The surface this nanobody covered was a patch of beta strands and neighbouring loops on a bacterial DUF1573 domain-containing protein. It offered exposed backbone for hydrogen bonding, flanked by hydrophobic side chains and lysines. All the structures and outcomes described here came from model predictions, and none was measured in an experiment.

The target, possibly one domain of a longer protein: MALLLTTFHCSAIKDTTKEVSQLLLGTNQFDFGQIDKNSKSIATVKIGLYNSGTTPVLILKADTSCKCVKTNFENDEIPPKGTAYLSISIETKELEGPFKKKVYLKTTAKNRVELIKISGNVTD

The starting nanobody, a 122-residue VHH: EVQLQASGGGFVQPGGSLRLSCAASGSTISNYAMGWFRQAPGKEREFVSAIFNNPGGYSYYADSVKGRFTISRDNSKNTVYLQMNSLRAEDTATYYCAPVGVVLVDGGYLYWGQGTQVTVSS

Folding the sequences together gives this model.
Amino acid sequence: MALLLTTFHCSAIKDTTKEVSQLLLGTNQFDFGQIDKNSKSIATVKIGLYNSGTTPVLILKADTSCKCVKTNFENDEIPPKGTAYLSISIETKELEGPFKKKVYLKTTAKNRVELIKISGNVTD
Amino acid sequence: EVQLQASGGGFVQPGGSLRLSCAASGSTISNYAMGWFRQAPGKEREFVSAIFNNPGGYSYYADSVKGRFTISRDNSKNTVYLQMNSLRAEDTATYYCAPVGVVLVDGGYLYWGQGTQVTVSS
């Protein structure tokens, strides 16, 4: 009889010892590679956001390291077990050569701030 | 550009096991959530499993494979694996690996690569 109770508590312990970030990203880094600014003035990537938790996640804002980086999200709420996409665009007209830029995604998830790095190389 | 090569398929009897591998070249995949997908003849491609790049490797499975299949990754080998146990005839398909949750809007997309055939038959 005591062994059945121990087995039940082992399952609960496993859940409490493996805290997973509520918000999971498709990636936290993306390299646009070579961008010819004469043929492409804006390059865009969409990054998936997955809410692994049981409560909604609200997207509060996305701060960028440069005004050349624009962000967009279609919905500011990700339901439990739901997904959303964050669009990150880089405007190339005032860039030249290699770049590295940062996006700070602020949410109500437990880890509160996600850092996303984007990079590439702008050529004439 | 990233090239993804799925391998490890073959012929197996019902109840058997196979381990698929997905090796990436051209770029590291440790930053990406990675997934396995399958397509049987005459059917649409369907999701099988995904693994995220967080510590511990948060994983998801389609209901049809849950408990039988295990996804894993080895970032030092730039590779994702799918361990398939208790195989059934309905698991017969071409299996593909791909990054999940990243879409290029104004250019090429996802490199599905060539799949690997899994055939489960007596």
């Amino acid at each position: 009889m005591a062994l059945l109770l121990t087995t039940f508590h082992c399952s609960a312990i496993k859940d409490t010892t493996k805290e997973v970030s509520q918000l999971l990203l498709g990636t936290n880094q993306f390299d646009f590679g070579q961008i010819d600014k004469n043929s492409k003035s804006i390059a865009t990537v969409k990054i998936g956001l997955y809410n692994s938790g049981t409560t909604p996640v609200l997207i509060l804002k996305a701060d960028t390291s440069c005004k050349c980086v624009k962000t967009n999200f279609e919905n500011d709420e990700i339901p439990p077990k739901g997904t959303a996409y964050l669009s990150i665009s880089i405007e190339t007209k005032e860039l030249e050569g290699p770049f590295k830029k940062k996006v700070y995604l602020k949410t109500t998830a437990k880890n509160r701030v996600e850092l996303i790095k984007i990079s590439g190389n702008v050529t004439d | 550009e990233v090239q993804l090569q799925a391998s490890g398929g073959g012929f197996v009897q019902p109840g058997g096991s196979l381990r698929l591998s997905c090796a990436a070249s051209g770029s590291t995949i440790s930053n990406y959530a990675m997934g396995w997908f399958r397509q049987a003849p005459g059917k649409e491609r369907e999701f099988v499993s995904a693994i995220f790049n967080n510590p511990g490797g948060y994983s998801y499975y389609a209901d049809s494979v849950k408990g039988r299949f295990t996804i894993s990754r080895d970032n030092s080998k730039n590779t994702v694996y799918l361990q398939m146990n208790s195989l059934r005839a309905e698991d017969t398909a071409t299996y593909y690996c791909a990054p999940v949750g990243v879409v290029l809007v104004d250019g090429g997309y996802l490199y599905w690569g060539q799949g690997t055939q899994v055939t489960v038959s007596s």

Residues are numbered sequentially along each chain, with no antibody numbering scheme. At the start, the binder's CDR3 ran along a target strand, with the backbones of Gly101, Val103 and Val105 hydrogen bonding to those of the target's Gly48, Lys46 and Thr44. In CDR1, Asn31, Tyr32 and Ala33 met the target loop from Gly26 to Gln29. In CDR2, Phe52 and Tyr58 lay against the target's Leu24 and Tyr50. A script chose the mutations, and each mutant was compared with the parent sequence, meaning the best design up to that point.

G101N+V103A, in CDR3, was predicted to be harmful. Both positions kept their backbone bonds, and the new Asn101 also packed on the target's Gly48 and hydrogen bonded to its Tyr85. Elsewhere, the binder's Tyr58 lost touch with target Val20 but bonded to Tyr50, and its Phe47 met target Phe8. These contacts did not explain the decline. Alanine favours strands less than valine does, which may have mattered, but neither mutation was tried alone.

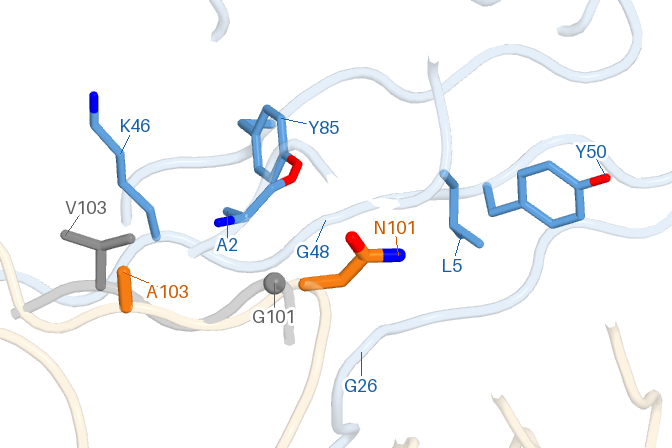
G101N+V103A, with old side chains in gray, new ones in orange and target residues, including Lys46, Gly48 and Tyr85, in blue. In every panel, a dashed line is a polar contact in that particular model; the discussion ignores those that don't recur across predictions.

V103E ranked about level with the parent sequence. Glutamate made the same backbone bond to the target's Lys46 as valine had, and formed no salt bridge despite the opposite charges. Nearby, the binder's Val102 picked up a contact with target Gly26, while Asn31 lost a hydrogen bond to target Gln29. Position 103 appeared to work mainly through its backbone, and the parent sequence stayed as it was.

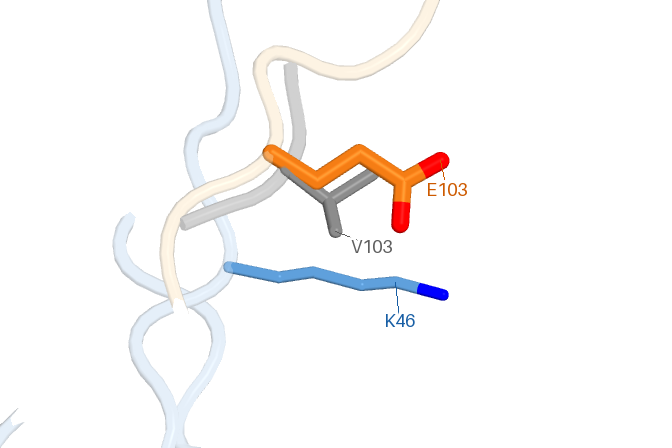
V103E beside the target's Lys46.

For A33H+G101A, the predicted effect was strongly negative. The model could no longer place the nanobody with confidence. In the parent sequence, Ala33 had nestled against the target's Gly26, backbone bonded to backbone. A histidine ring may have been too bulky for so close an approach, although the change at 101 could have contributed.

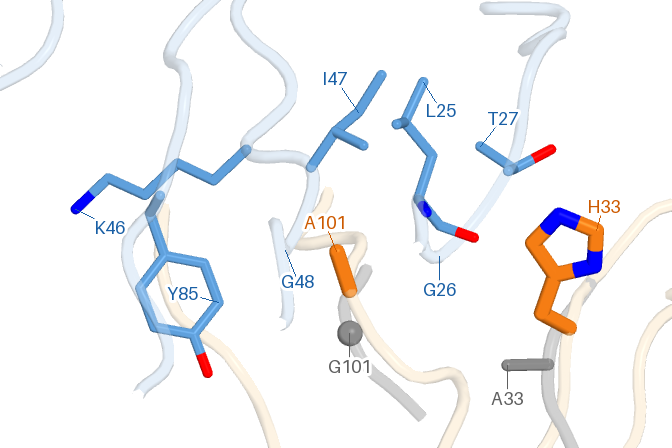
A33H+G101A, with the target's Leu25, Gly26, Thr27 and Gly48.

L104I+D106N was predicted to be harmless but no improvement, and was not kept. Isoleucine rested on the target's Phe30 just as leucine had, one hydrophobic side chain standing in for another. Asn106 lacked the charge for aspartate's salt bridge with target Lys40 and made a backbone hydrogen bond to that residue instead. The salt bridge therefore seemed dispensable, at least in this pairing.

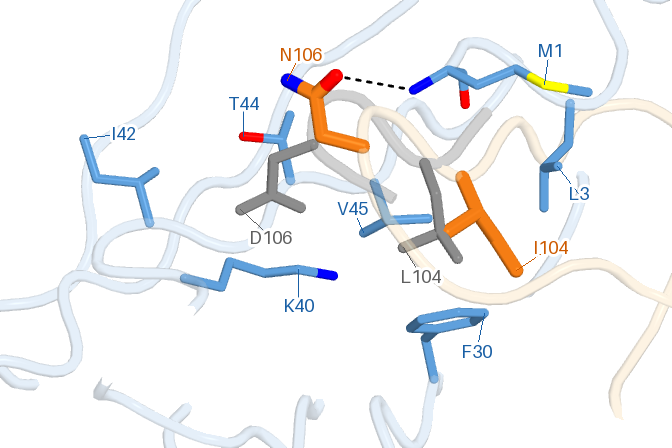
L104I+D106N near the target's Phe30, Lys40 and Thr44.

The mutant A33L+D106W ranked far lower. No reliable model of the complex emerged, so there were no new contacts to inspect. Leucine added bulk where Ala33 had met the target's Gly26, and tryptophan put a large ring where Asp106 had paired with target Lys40. Either could have been responsible, but both mutants that enlarged position 33 had now fared badly, suggesting little room there.

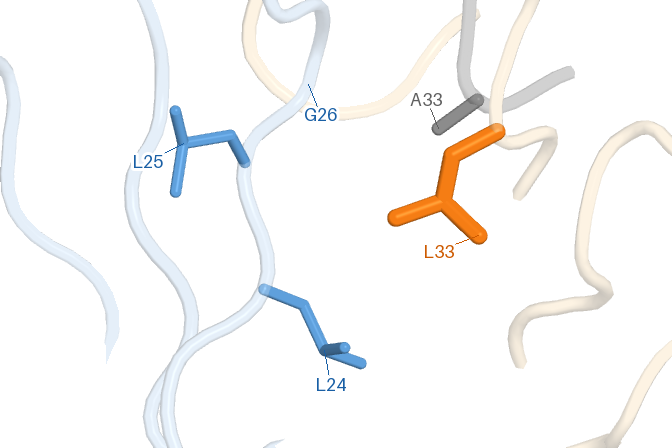
A33L against the target's Leu24, Leu25 and Gly26.

N31D, in CDR1, had a negative predicted effect. Aspartate retained asparagine's contacts with the target's Thr27 and Gln29, although the nanobody shifted on the surface. The contacts alone gave no reason for the drop. One possibility was that a charged group cost more to strip of water than a neutral amide did against this uncharged stretch of loop.

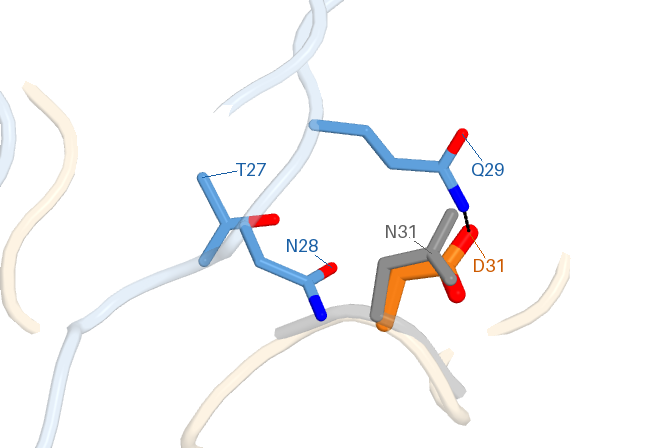
N31D next to the target's Thr27, Asn28 and Gln29.

N53S+G101V was predicted to be very harmful. The binder's Asn53, in CDR2, had only grazed the target's Leu25 and Asn28, while Gly101 had bonded to the backbone of Gly48. With both replaced, the nanobody's position became uncertain. Valine branches close to the backbone and may have crowded the paired strands, or Asn53 may have helped shape its own loop. This mutant could not separate the two.

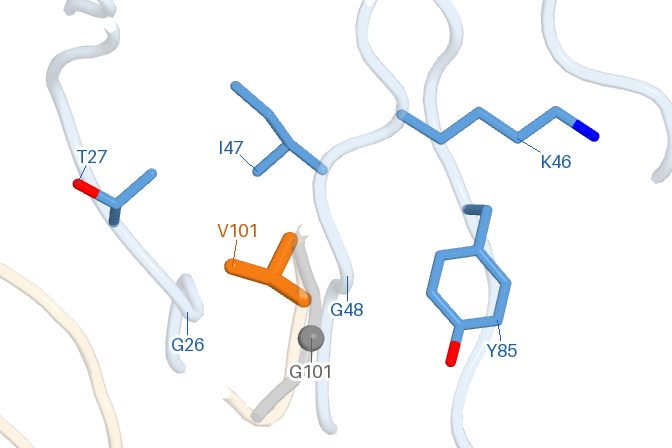
G101V among the target's Gly26, Ile47, Gly48 and Tyr85.

With N54A+V100N, the design ranked lower. The binder's Asn54 had leaned on the target's Leu24, which the shorter alanine scarcely reached. Position 100 only brushed target Gly26, whether it held valine or asparagine. The binding position moved, perhaps because of the thinner packing on Leu24, or because a polar residue at 100 supported CDR3 less well.

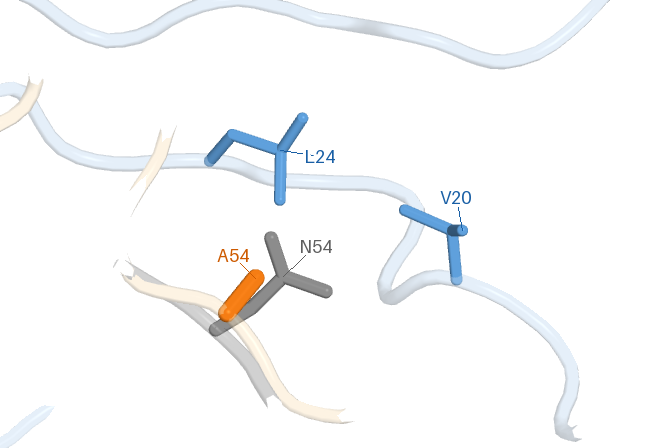
N54A with the target's Val20 and Leu24.

The predicted effect of V102Q+V103W was sharply negative. It left the model without a trustworthy placement for the binder. Val102 had packed against the target's Thr27 and Phe30, a spot that plausibly suited a compact hydrophobic side chain better than a long polar one. Tryptophan added considerable bulk next door, where Val103 had bonded to target Lys46, so the cause remained open.

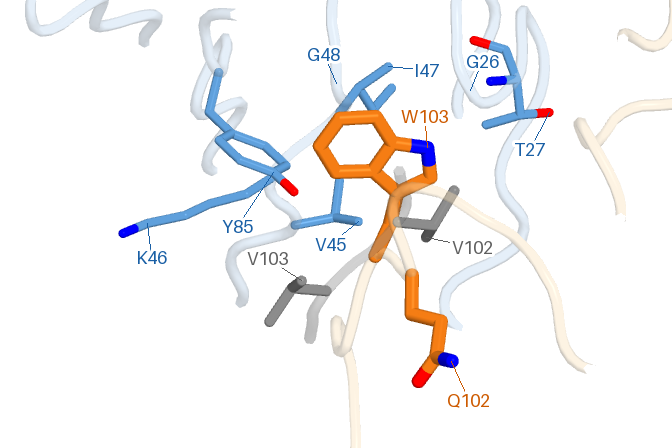
V102Q+V103W laid onto the parent sequence's pose, with the target's Thr27, Val45, Lys46 and Tyr85.

N54Q+V102P ranked below the parent sequence. The longer Gln54 left the target's Leu24 for Leu25, packing on it and hydrogen bonding to its backbone. Pro102 still touched target Thr27 and Phe30, but the nanobody shifted. Proline is rigid and has no backbone NH, so it may have strained this strand-like part of CDR3, though the lost Leu24 contact was another candidate.

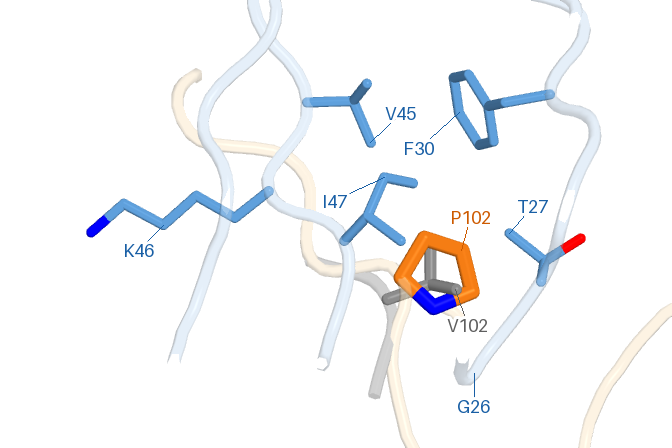
V102P near the target's Thr27, Phe30 and Val45.

G101F was predicted to be helpful. Phenylalanine kept the backbone bond to the target's Gly48 and added packing on Gly48 and Thr83. A glycine in a strand leaves an open space on the sheet, which a flat aromatic ring is well suited to cover, and that probably accounted for the gain. As the binder resettled, its Asn31 rearranged its hydrogen bonds with target Thr27 and Gln29, and its Tyr58 bonded to target Tyr50. This mutant became the parent sequence.

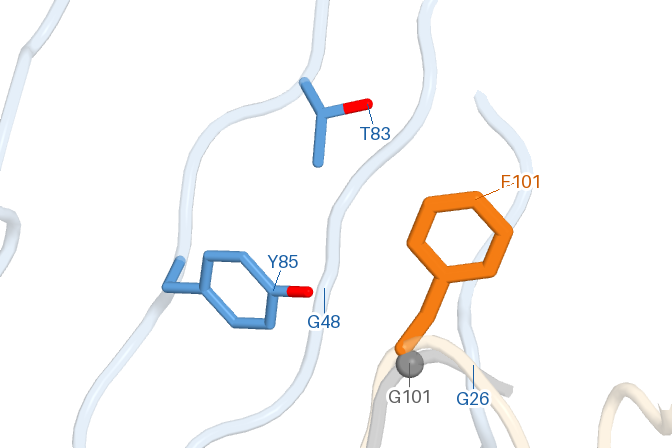
G101F with the target's Gly48, Thr83 and Tyr85.

V102I made no appreciable difference to the ranking. The slightly longer isoleucine stayed on the target's Phe30 and reached Val45, but gave up Gly26 and Thr27. The binder's Asn31 also lost the hydrogen bonds it had just gained. The exchange looked roughly even, and valine was retained.

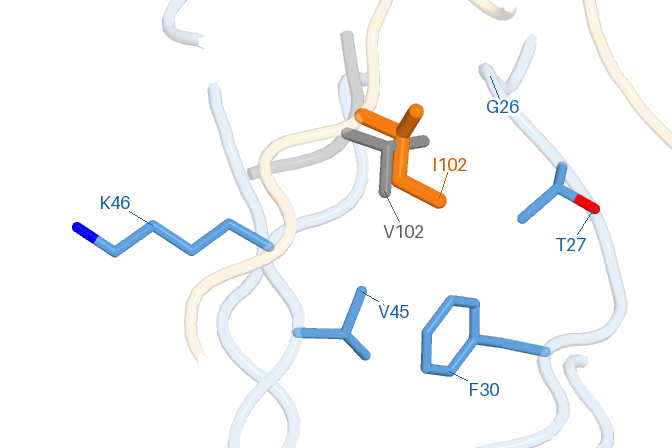
V102I among the target's Gly26, Thr27, Phe30 and Val45.

For V103E+L104F, the predicted effect was positive. Glu103 held the backbone bond to the target's Lys46 and packed along that lysine, whereas valine had leaned on Tyr85. Phe104 took over leucine's contact with target Phe30, while the binder's Val102 lost its own contact there and Val105 lost its backbone bond to target Thr44. Since V103E had been neutral earlier, pairing two aromatic rings was an appealing explanation. That earlier test lacked Phe101, however, so the credit could not be assigned. Both mutations were carried forward.

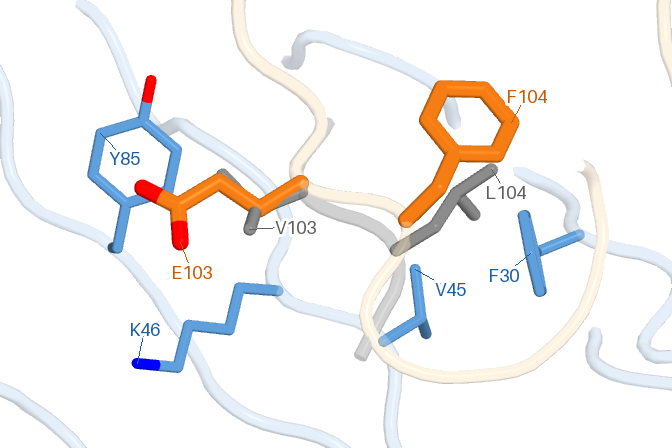
V103E+L104F beside the target's Phe30, Lys46 and Tyr85.

Y32S, in CDR1, ranked much lower. Tyrosine had packed on the target's Thr27, whereas serine made only glancing contact with Gly26 and Thr27. The nanobody shifted, and its Asp106 traded the salt bridge with target Lys40 for a backbone hydrogen bond. Val102 and Val105 recovered their lost contacts, but that did not compensate. The tyrosine ring seemed to be an important support against this target loop.

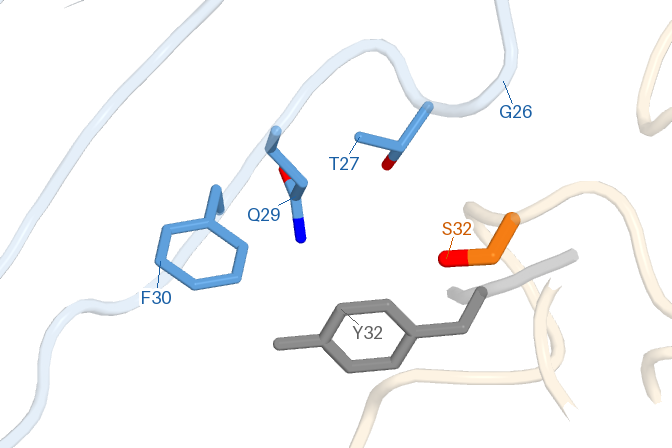
Y32S near the target's Gly26, Thr27 and Gln29.

F101D was predicted to be harmful. Aspartate preserved the backbone bond and some packing at the target's Gly48, but no longer reached Thr83. Replacing a broad ring with a short, charged side chain probably left this surface less well covered, in keeping with the earlier gain from phenylalanine.

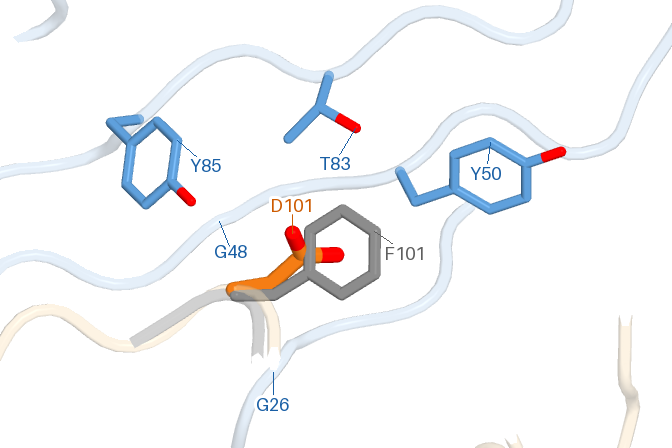
F101D with the target's Gly48, Thr83 and Tyr85.

L110I ranked higher and became the parent sequence. Neither leucine nor isoleucine at this CDR3 position made lasting contact with the target. The binder nevertheless shifted, and its Gly108 gained a backbone bond with the target's Phe32. The effect was presumably indirect, with the beta-branched isoleucine favouring a loop shape that brought Gly108 within reach.

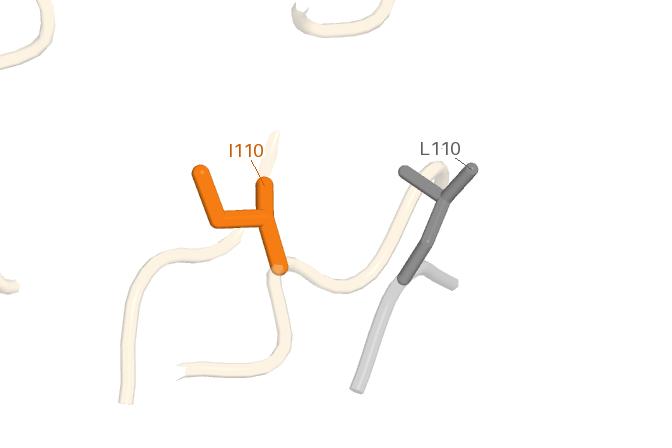
L110I, with no target residue close enough to be drawn.

That mutant was the best design overall, combining G101F+V103E+L104F+L110I, all in CDR3. It ranked far higher than the starting nanobody, and its interface was predicted with confidence. In this model, the binder's Asp106 kept its salt bridge with target Lys40 and also bonded to the backbone of Thr44.

The final sequence: EVQLQASGGGFVQPGGSLRLSCAASGSTISNYAMGWFRQAPGKEREFVSAIFNNPGGYSYYADSVKGRFTISRDNSKNTVYLQMNSLRAEDTATYYCAPVFVEFVDGGYIYWGQGTQVTVSS

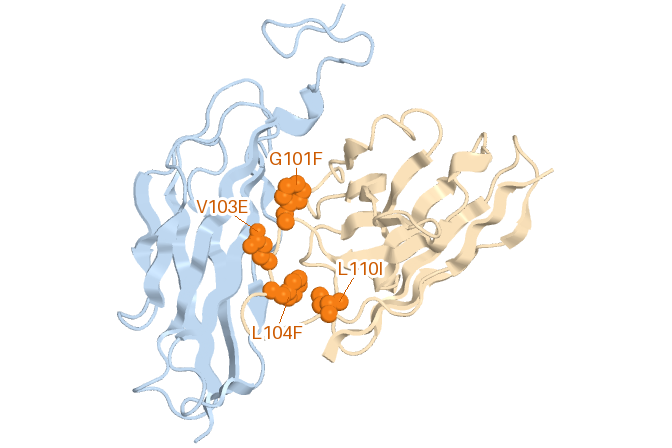
The whole final complex, with the target in pale blue, the binder in pale orange and the side chains that differ from the start as orange spheres.

Taken together, the predictions favoured a CDR3 whose backbone paired with the target's Gly48, Lys46 and Thr44 and also reached Phe32. On the binder, they favoured phenylalanine at 101 to cover target Gly48 and Thr83, valine or isoleucine at 102, and a hydrophobic residue at 104 against target Phe30. Phe104 did best, in combination with Glu103, and isoleucine was preferred at 110, away from the interface. CDR1 was best left with neutral Asn31, aromatic Tyr32 and small Ala33 against the target loop around Gly26 and Thr27. The binder's Phe52 and Tyr58 covered target Leu24 and Tyr50 from start to finish, but were never varied.

The clearest things to avoid, by the same predictions, were shrinking binder Tyr32 to serine and placing aspartate at 31 or 101. Bulk at 33, alanine or valine at 101, glutamine or proline at 102, tryptophan at 103 or 106, and replacing Asn54 also looked risky, though each was seen only alongside another mutation.